Tuning a nanobody against the heme-degrading monooxygenase HmoA

The starting design is a 118-residue nanobody with no confidently predicted resting place on its target, the heme-degrading monooxygenase HmoA from Actinomycetes. Every structure and binding verdict here is computed, and none is measured.

Target sequence: MTVFVTVAAKVKPGSGPGFEEAFAKVSATVKGTPGHVSDRLLRDGSDADRFVLLGTWESEEKFRAWEDAPVHREMTVPFREFWAGPVERTIYHLAVDGADAPGAGR

Starting nanobody: EVQLVESGGGLVQPGGSLRLSCAASGYSISDYEVGWYRQAPGKGREFVAAIDSYGDTYYADSVKGRFTISRDNSKNTVYLQMNSLRAEDTAVYYCAAGRDGFLYFDYWGQGTQVTVSS

Co-folded model of the target and the binder:
Amino acid sequence: MTVFVTVAAKVKPGSGPGFEEAFAKVSATVKGTPGHVSDRLLRDGSDADRFVLLGTWESEEKFRAWEDAPVHREMTVPFREFWAGPVERTIYHLAVDGADAPGAGR
Amino acid sequence: EVQLVESGGGLVQPGGSLRLSCAASGYSISDYEVGWYRQAPGKGREFVAAIDSYGDTYYADSVKGRFTISRDNSKNTVYLQMNSLRAEDTAVYYCAAGRDGFLYFDYWGQGTQVTVSS
């Protein structure tokens, strides 16, 4: 069952561009991991130092297998210098896809 | 059930030292990152230091060179040695534990007060 994983984070003041570069590097290394579908980095429209990392995985089992593996630490090292405080990680299960709603489009 | 209990806080003069302890129960810290955060009155929670399951350490710029984090897996305990304390170090200090590679913490302690004043 497809899951969406968010990591809400504040980075050190003024480090947003550097963090965006770090995300691109990490994203490139995560590609090909069993169960990984896609990821995106979202910048808060009101606070340039706040971001949401949004990942899509085939299942919670696949995501947790990656999150709990030693390689996860190695892949995510580029992020560590940027955190200004604790991040908030949440795993969401797809409840409804609006594109799949009954009677939606032909 | 996982619990984290901080101890070692107190009142100290500027330039003094304290050692905080974070004792964990209900799981082994050997597989987790443990961090220290602090919160002064009226301010947001601030990262202080972390040690991961590989023993690598990370420090906020404001404490680098003065604070040392360490772990003793046999006692399931993490320590924060705080030297050269300053008035701006006054805060409630929280221990937290979670997965390596993120500062996302599943478990938080209740906090221990550190007060630096003459």

Residues are numbered sequentially along each chain, without an antibody numbering scheme. Each mutant is built from and compared with the parent sequence, meaning the best design so far.

1. The predicted outcome for Asp52→Trp/Tyr58→Trp/Tyr104→Trp, set against the parent sequence, is a loss. The first two swaps sit in the binder's CDR2 loop and the third in CDR3. Tryptophan offers a broad surface for packing, but the binder still finds no convincing pose, and no single swap can be blamed.

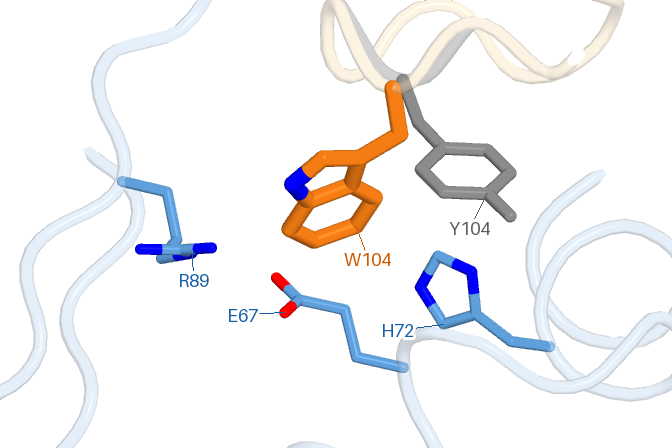
Tyr104→Trp near target Glu67, His72 and Arg89, with the old binder overlaid on the new pose, the old side chain gray, the new one orange and target residues blue. These views use one predicted model apiece and draw its polar contacts as dashes; some don't hold up in repeat predictions, and the text doesn't count them.

2. The Tyr104→Glu mutant is predicted to be a worse binder than the parent sequence. An aromatic ring in CDR3 gives way to a negative charge. Neither version docks convincingly, so contacts cannot explain the drop.

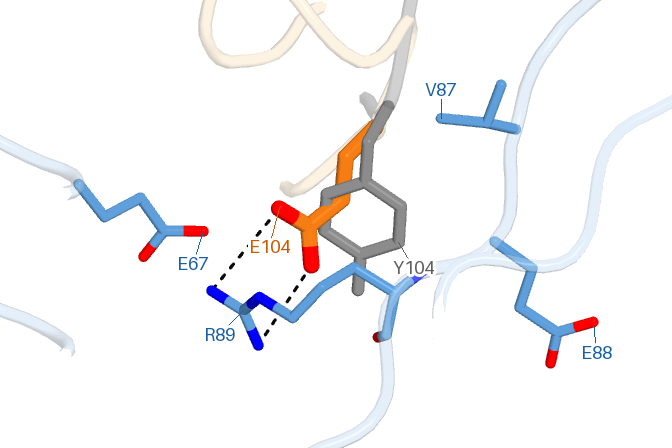
Tyr104→Glu with target Glu67, Val87, Glu88 and Arg89.

3. With Tyr104→Asn, the binder is expected to bind less readily. The pose remains uncertain. Asparagine is neutral, which suggests that charge alone does not account for the previous result.

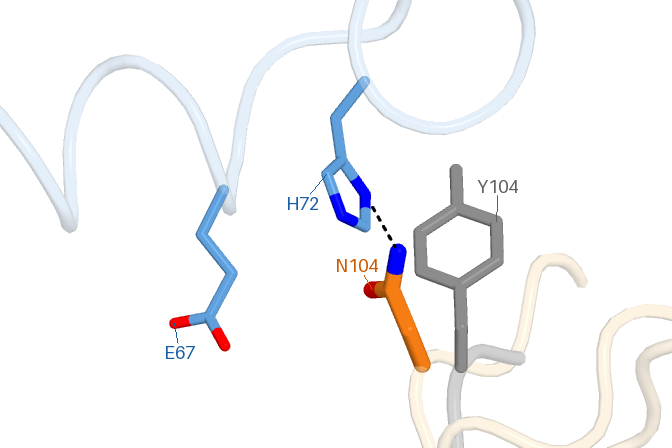
Tyr104→Asn near target Glu67 and His72, with the old binder overlaid on the new pose.

4. For Asp56→Tyr, the computed outcome is a large gain. The binder now has a credible pose, with this CDR2 tyrosine resting against target Arg80 and Glu81. A ring can lie along the carbon stems of those side chains, and removing aspartate may also avoid repulsion from the target's Glu81. This mutant becomes the parent sequence.

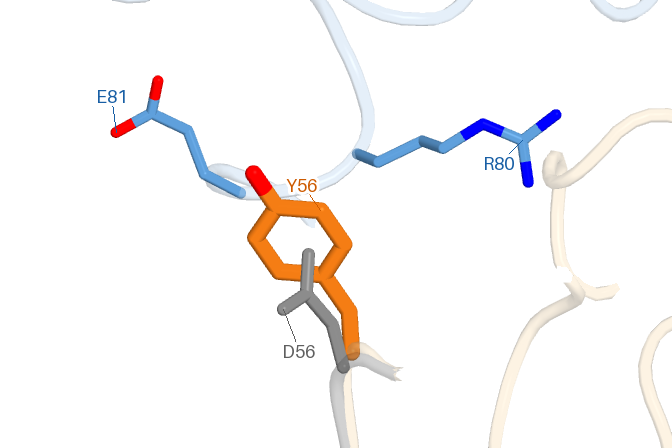
Asp56→Tyr with target Arg80 and Glu81, the old binder overlaid on the new pose.

5. The Gly101→Trp mutant is modelled as a far worse binder than the parent sequence. The CDR3 glycine makes a backbone hydrogen bond to target Trp83, whereas the mutant has no reliable pose at all. The loop probably needs glycine's small size or flexibility here.

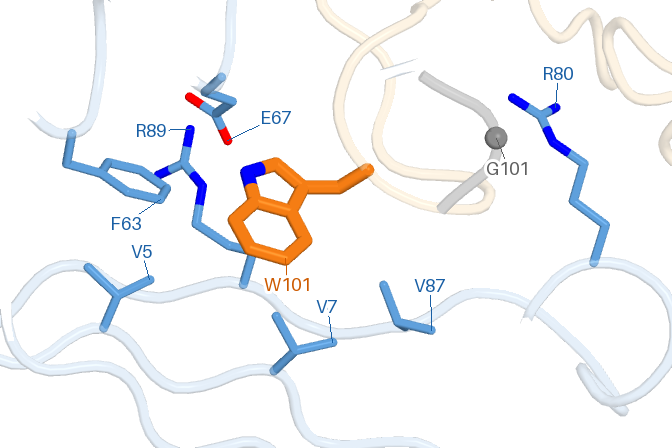
Gly101→Trp overlaid on the earlier design's pose, among target residues including Val7, Phe63, Glu67 and Val87.

6. With Asp100→Gly, the binder is predicted to bind about as before. The CDR3 aspartate only grazes target His72, Arg73, Thr76 and Arg80. Glycine makes a backbone hydrogen bond to that histidine, and binder Glu33 gains a salt bridge to target Arg80. These bring no clear benefit, so the parent sequence stays.

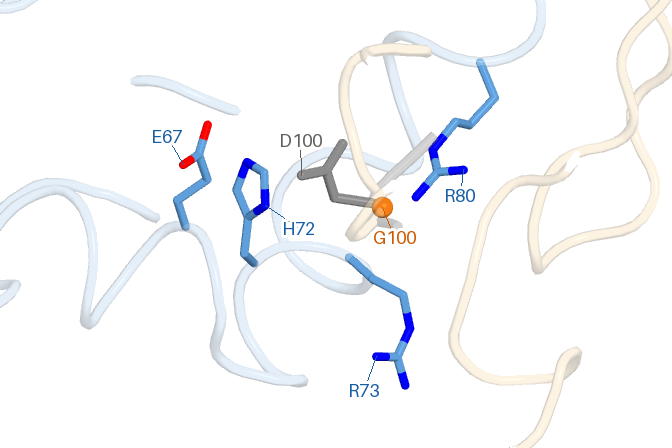
Asp100→Gly with target Glu67, His72, Arg73 and Arg80.

7. The predicted result of Asp52→Gly is a heavy loss. In the parent sequence, this CDR2 aspartate forms a salt bridge with target Arg80. Glycine removes the charge and the pose becomes uncertain, suggesting that the bridge, or the loop shape aspartate supports, matters at this stage.

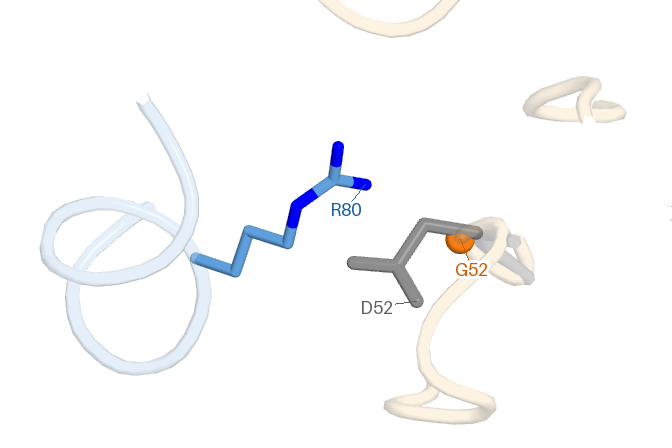
Asp52→Gly overlaid on the earlier design's pose, beside target Arg80.

8. The Tyr104→Ser mutant is computed to be about as good a binder as the parent sequence. Tyrosine leans on target Arg89, while serine holds no lasting contact. The binder loses salt bridges from Asp31 to target Arg73 and from Arg99 to target Asp68, plus Leu103's packing on target Trp83, and its Arg99 nears the like-charged target Arg73. In exchange, binder Glu33 pairs with target Arg80 and binder Phe47 meets target Gly85. The rearrangement may offset the missing ring, but the swap is not kept.

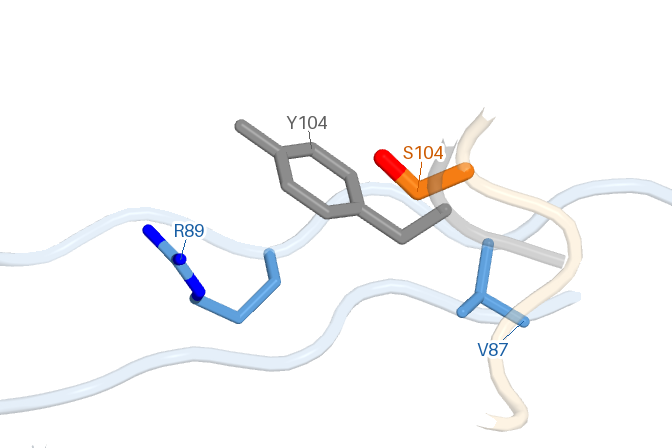
Tyr104→Ser with target Val87 and Arg89.

9. With Tyr32→Lys/Asp100→Gly/Phe102→Leu, the binder is expected to bind more readily. Position 32, in CDR1, has no stable target contact before or after. Gly100 again bonds through its backbone to target His72. In CDR3, leucine keeps phenylalanine's hydrophobic packing on target Val7 and Thr76 but loses target Phe79. Binder Tyr104 and Phe105 gain packing on target Val87 and Pro86, respectively, so the loop may seat better. Asp100→Gly made little difference alone, and the credit cannot be divided. All three swaps carry forward.

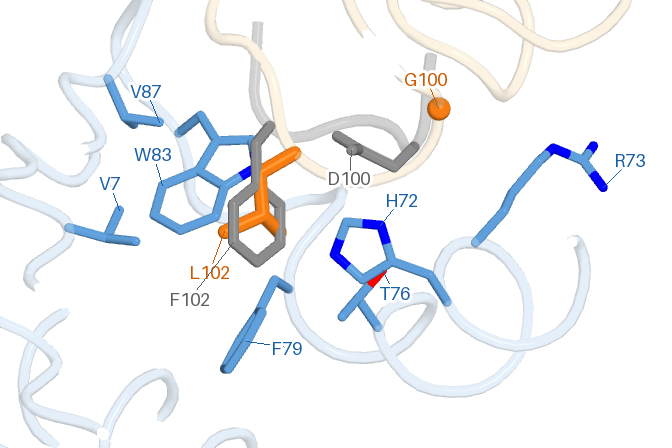
Phe102→Leu and Asp100→Gly with target residues including Val7, His72, Thr76 and Phe79.

10. The modelled outcome for Val34→Met is a gain. Neither side chain at this CDR1 position keeps contact with the target, so the interface offers no explanation. Methionine might support the loops from within the nanobody. It joins the parent sequence.

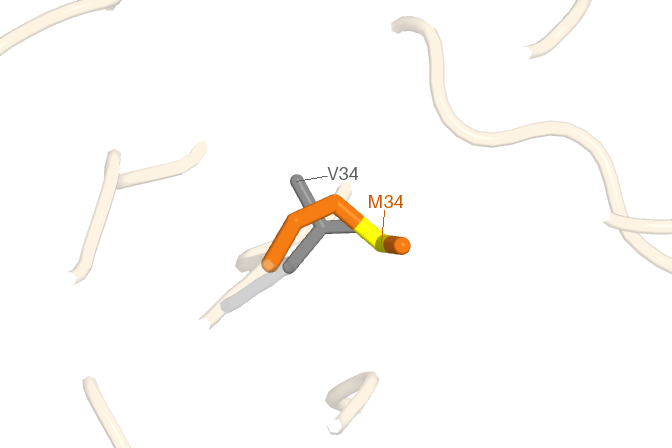
Val34→Met, with no target residue close enough to draw.

11. The Ser53→Asn mutant is predicted to be a much worse binder than the parent sequence. The CDR2 serine hydrogen-bonds to target Arg73 and sits snugly against it, while asparagine merely brushes it. A new salt bridge from binder Asp31 to that arginine does not compensate. The spot seems to suit a short hydroxyl side chain better than a longer amide.

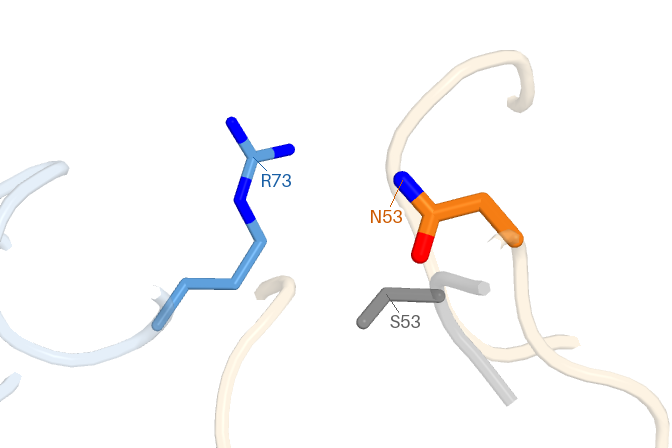
Ser53→Asn with target Arg73.

12. With Gly101→Met, the binder is expected to bind far less readily. Glycine now only skims target His72, Arg73 and Thr76, and methionine adds just a glancing touch on target Arg80. Binder Asp52 gains a salt bridge to that arginine, but CDR3 suffers: Gly100 loses its bond to target His72, Arg99 its packing on target Glu67, and Tyr104 its hydrogen bond to the same glutamate. As with tryptophan, a bulky side chain appears to unsettle the loop.

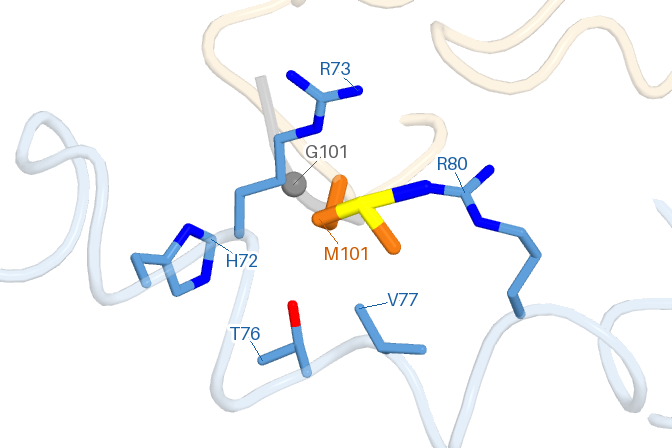
Gly101→Met with target His72, Arg73, Thr76, Val77 and Arg80.

13. For Tyr58→Lys/Leu103→Gln/Asp106→Gln, the computed outcome is a large loss. In the parent sequence, binder Tyr58 packs against target Trp83 and hydrogen-bonds to the backbone of target Arg80. In CDR3, Leu103 covers target Gly85 and Pro86 and pairs backbones with target Val87, while Asp106 forms a salt bridge with target Arg89 despite lying near target Glu67. The mutant has no dependable pose. Losing nonpolar packing and a charge pair together is a plausible cause, though no swap is isolated.

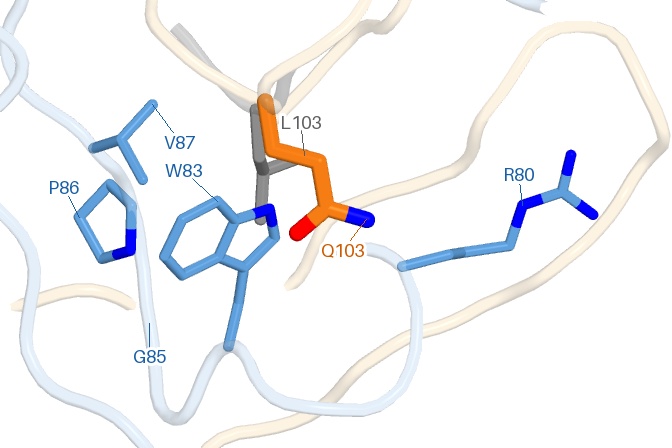
Leu103→Gln with target Arg80, Trp83, Gly85, Pro86 and Val87.

14. The Gly100→Trp mutant is modelled as a far worse binder than the parent sequence. Tryptophan lies against target Glu67 and Asp68, giving up the backbone bond to target His72. Binder Arg99 loses its hold on those acidic residues, and binder Ser53 its hydrogen bond to target Arg73. New salt bridges from binder Glu33 and Asp52 to target Arg80, and packing of binder Tyr56 on target Glu81, fail to compensate. Since aspartate was tolerated earlier, bulk is the likely problem.

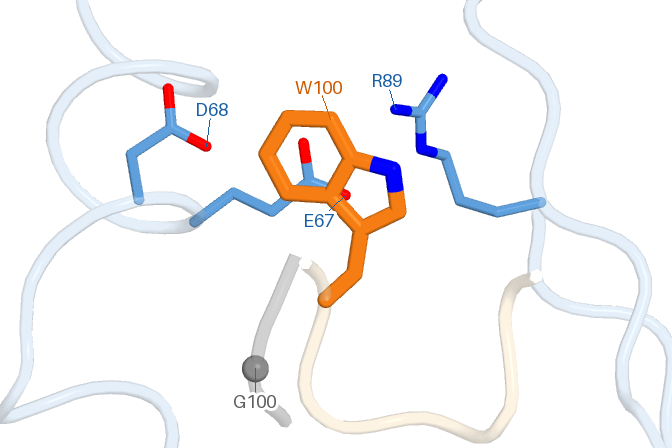
Gly100→Trp with target Glu67, Asp68 and Arg89.

15. With Leu103→Phe, the binder is predicted to bind less readily. Phenylalanine keeps leucine's contacts with target Gly85, Pro86 and Val87 and also reaches target Trp83, while binder Tyr58 gains packing on target Ala84 and Gly85. Yet binder Gly100 loses its bond to target His72. The larger ring may pull CDR3 out of position.

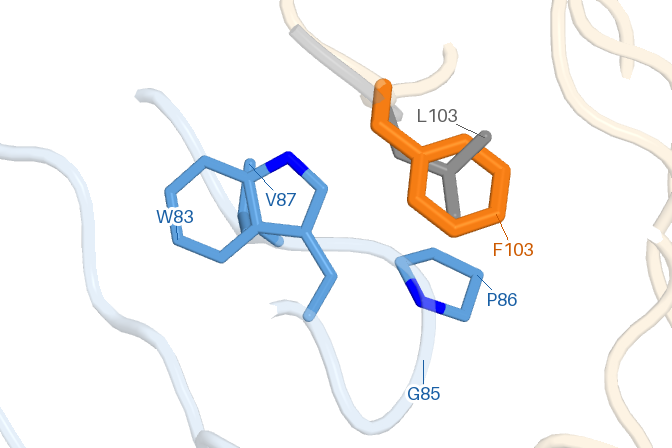
Leu103→Phe with target Trp83, Gly85, Pro86 and Val87.

16. The predicted outcome for Tyr58→Phe is a wash. The ring still rests on target Trp83, but without a hydroxyl it cannot bond to the backbone of target Arg80. Binder Tyr56 gains a hydrogen bond to that arginine, perhaps compensating. The hydroxyl looks dispensable, though the parent sequence keeps it.

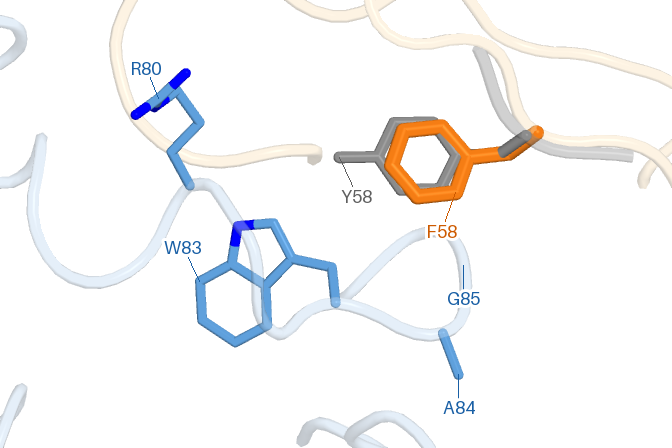
Tyr58→Phe with target Arg80, Trp83, Ala84 and Gly85.

17. The Asp31→Trp mutant is computed to bind about as well as the parent sequence. Both side chains lie against target Arg73, so this CDR1 position seems to accept very different chemistry. The swap is not kept.

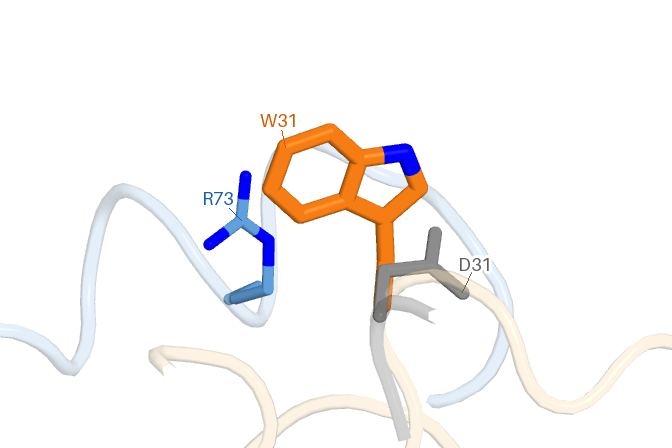
Asp31→Trp with target Arg73.

The best design overall is mutant 10, carrying Tyr32→Lys/Val34→Met/Asp56→Tyr/Asp100→Gly/Phe102→Leu. It is predicted to bind far better than the start, with moderate confidence in the modelled interface.

Final nanobody: EVQLVESGGGLVQPGGSLRLSCAASGYSISDKEMGWYRQAPGKGREFVAAIDSYGYTYYADSVKGRFTISRDNSKNTVYLQMNSLRAEDTAVYYCAAGRGGLLYFDYWGQGTQVTVSS

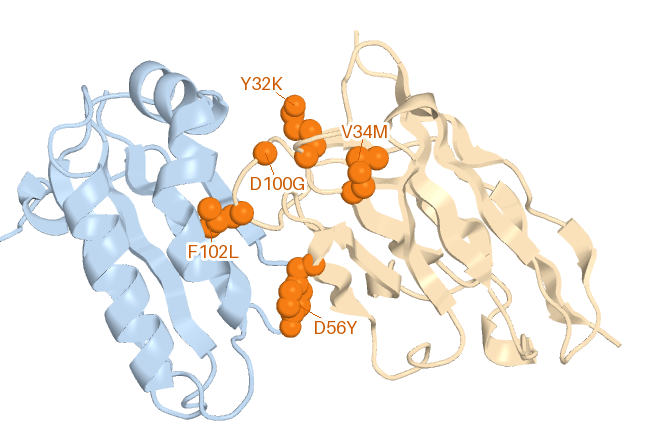
The whole final complex, with the target pale blue, the binder pale orange and side chains that differ from the start as orange spheres.

So what does HmoA want from a binder? The predictions favor a CDR3 that spans the target's helical surface and the neighboring loop and strands. Binder Leu102 supplies hydrophobic packing, in the final model against target Val7, Thr76, Phe79 and Trp83. Binder Leu103 suits the target's Gly85 to Val87 stretch better than phenylalanine does, and binder Phe47 and Phe105 also rest on target Pro86. Around this patch, binder Arg99 pairs with target Asp68 and binder Asp106 with target Arg89, although each also sits near like charges. Binder Tyr104 contacts target Glu67, Val87 and Arg89, but serine was tolerated there in an earlier parent sequence.

In CDR2, the predictions favor a small hydroxyl at 53 for target Arg73, and an aromatic ring at 58 for target Trp83. Binder Tyr54, never varied, lies along target Arg73, Val77 and Arg80. Tyr56 and Asp52 are worth keeping, as they mattered when the pose first emerged, though neither holds a steady contact in the final model. Methionine at binder position 34 is also favored, without touching the target.

Above all, the predictions argue against bulk at binder positions 100 and 101, where glycines appear to let CDR3 sit close to target His72. They also disfavor asparagine at 53, glycine at 52, and stripping the packing at 58 and 103 together with the charge at 106. Extra contacts are no guarantee of better predicted binding, especially when they displace those already holding the loops in place.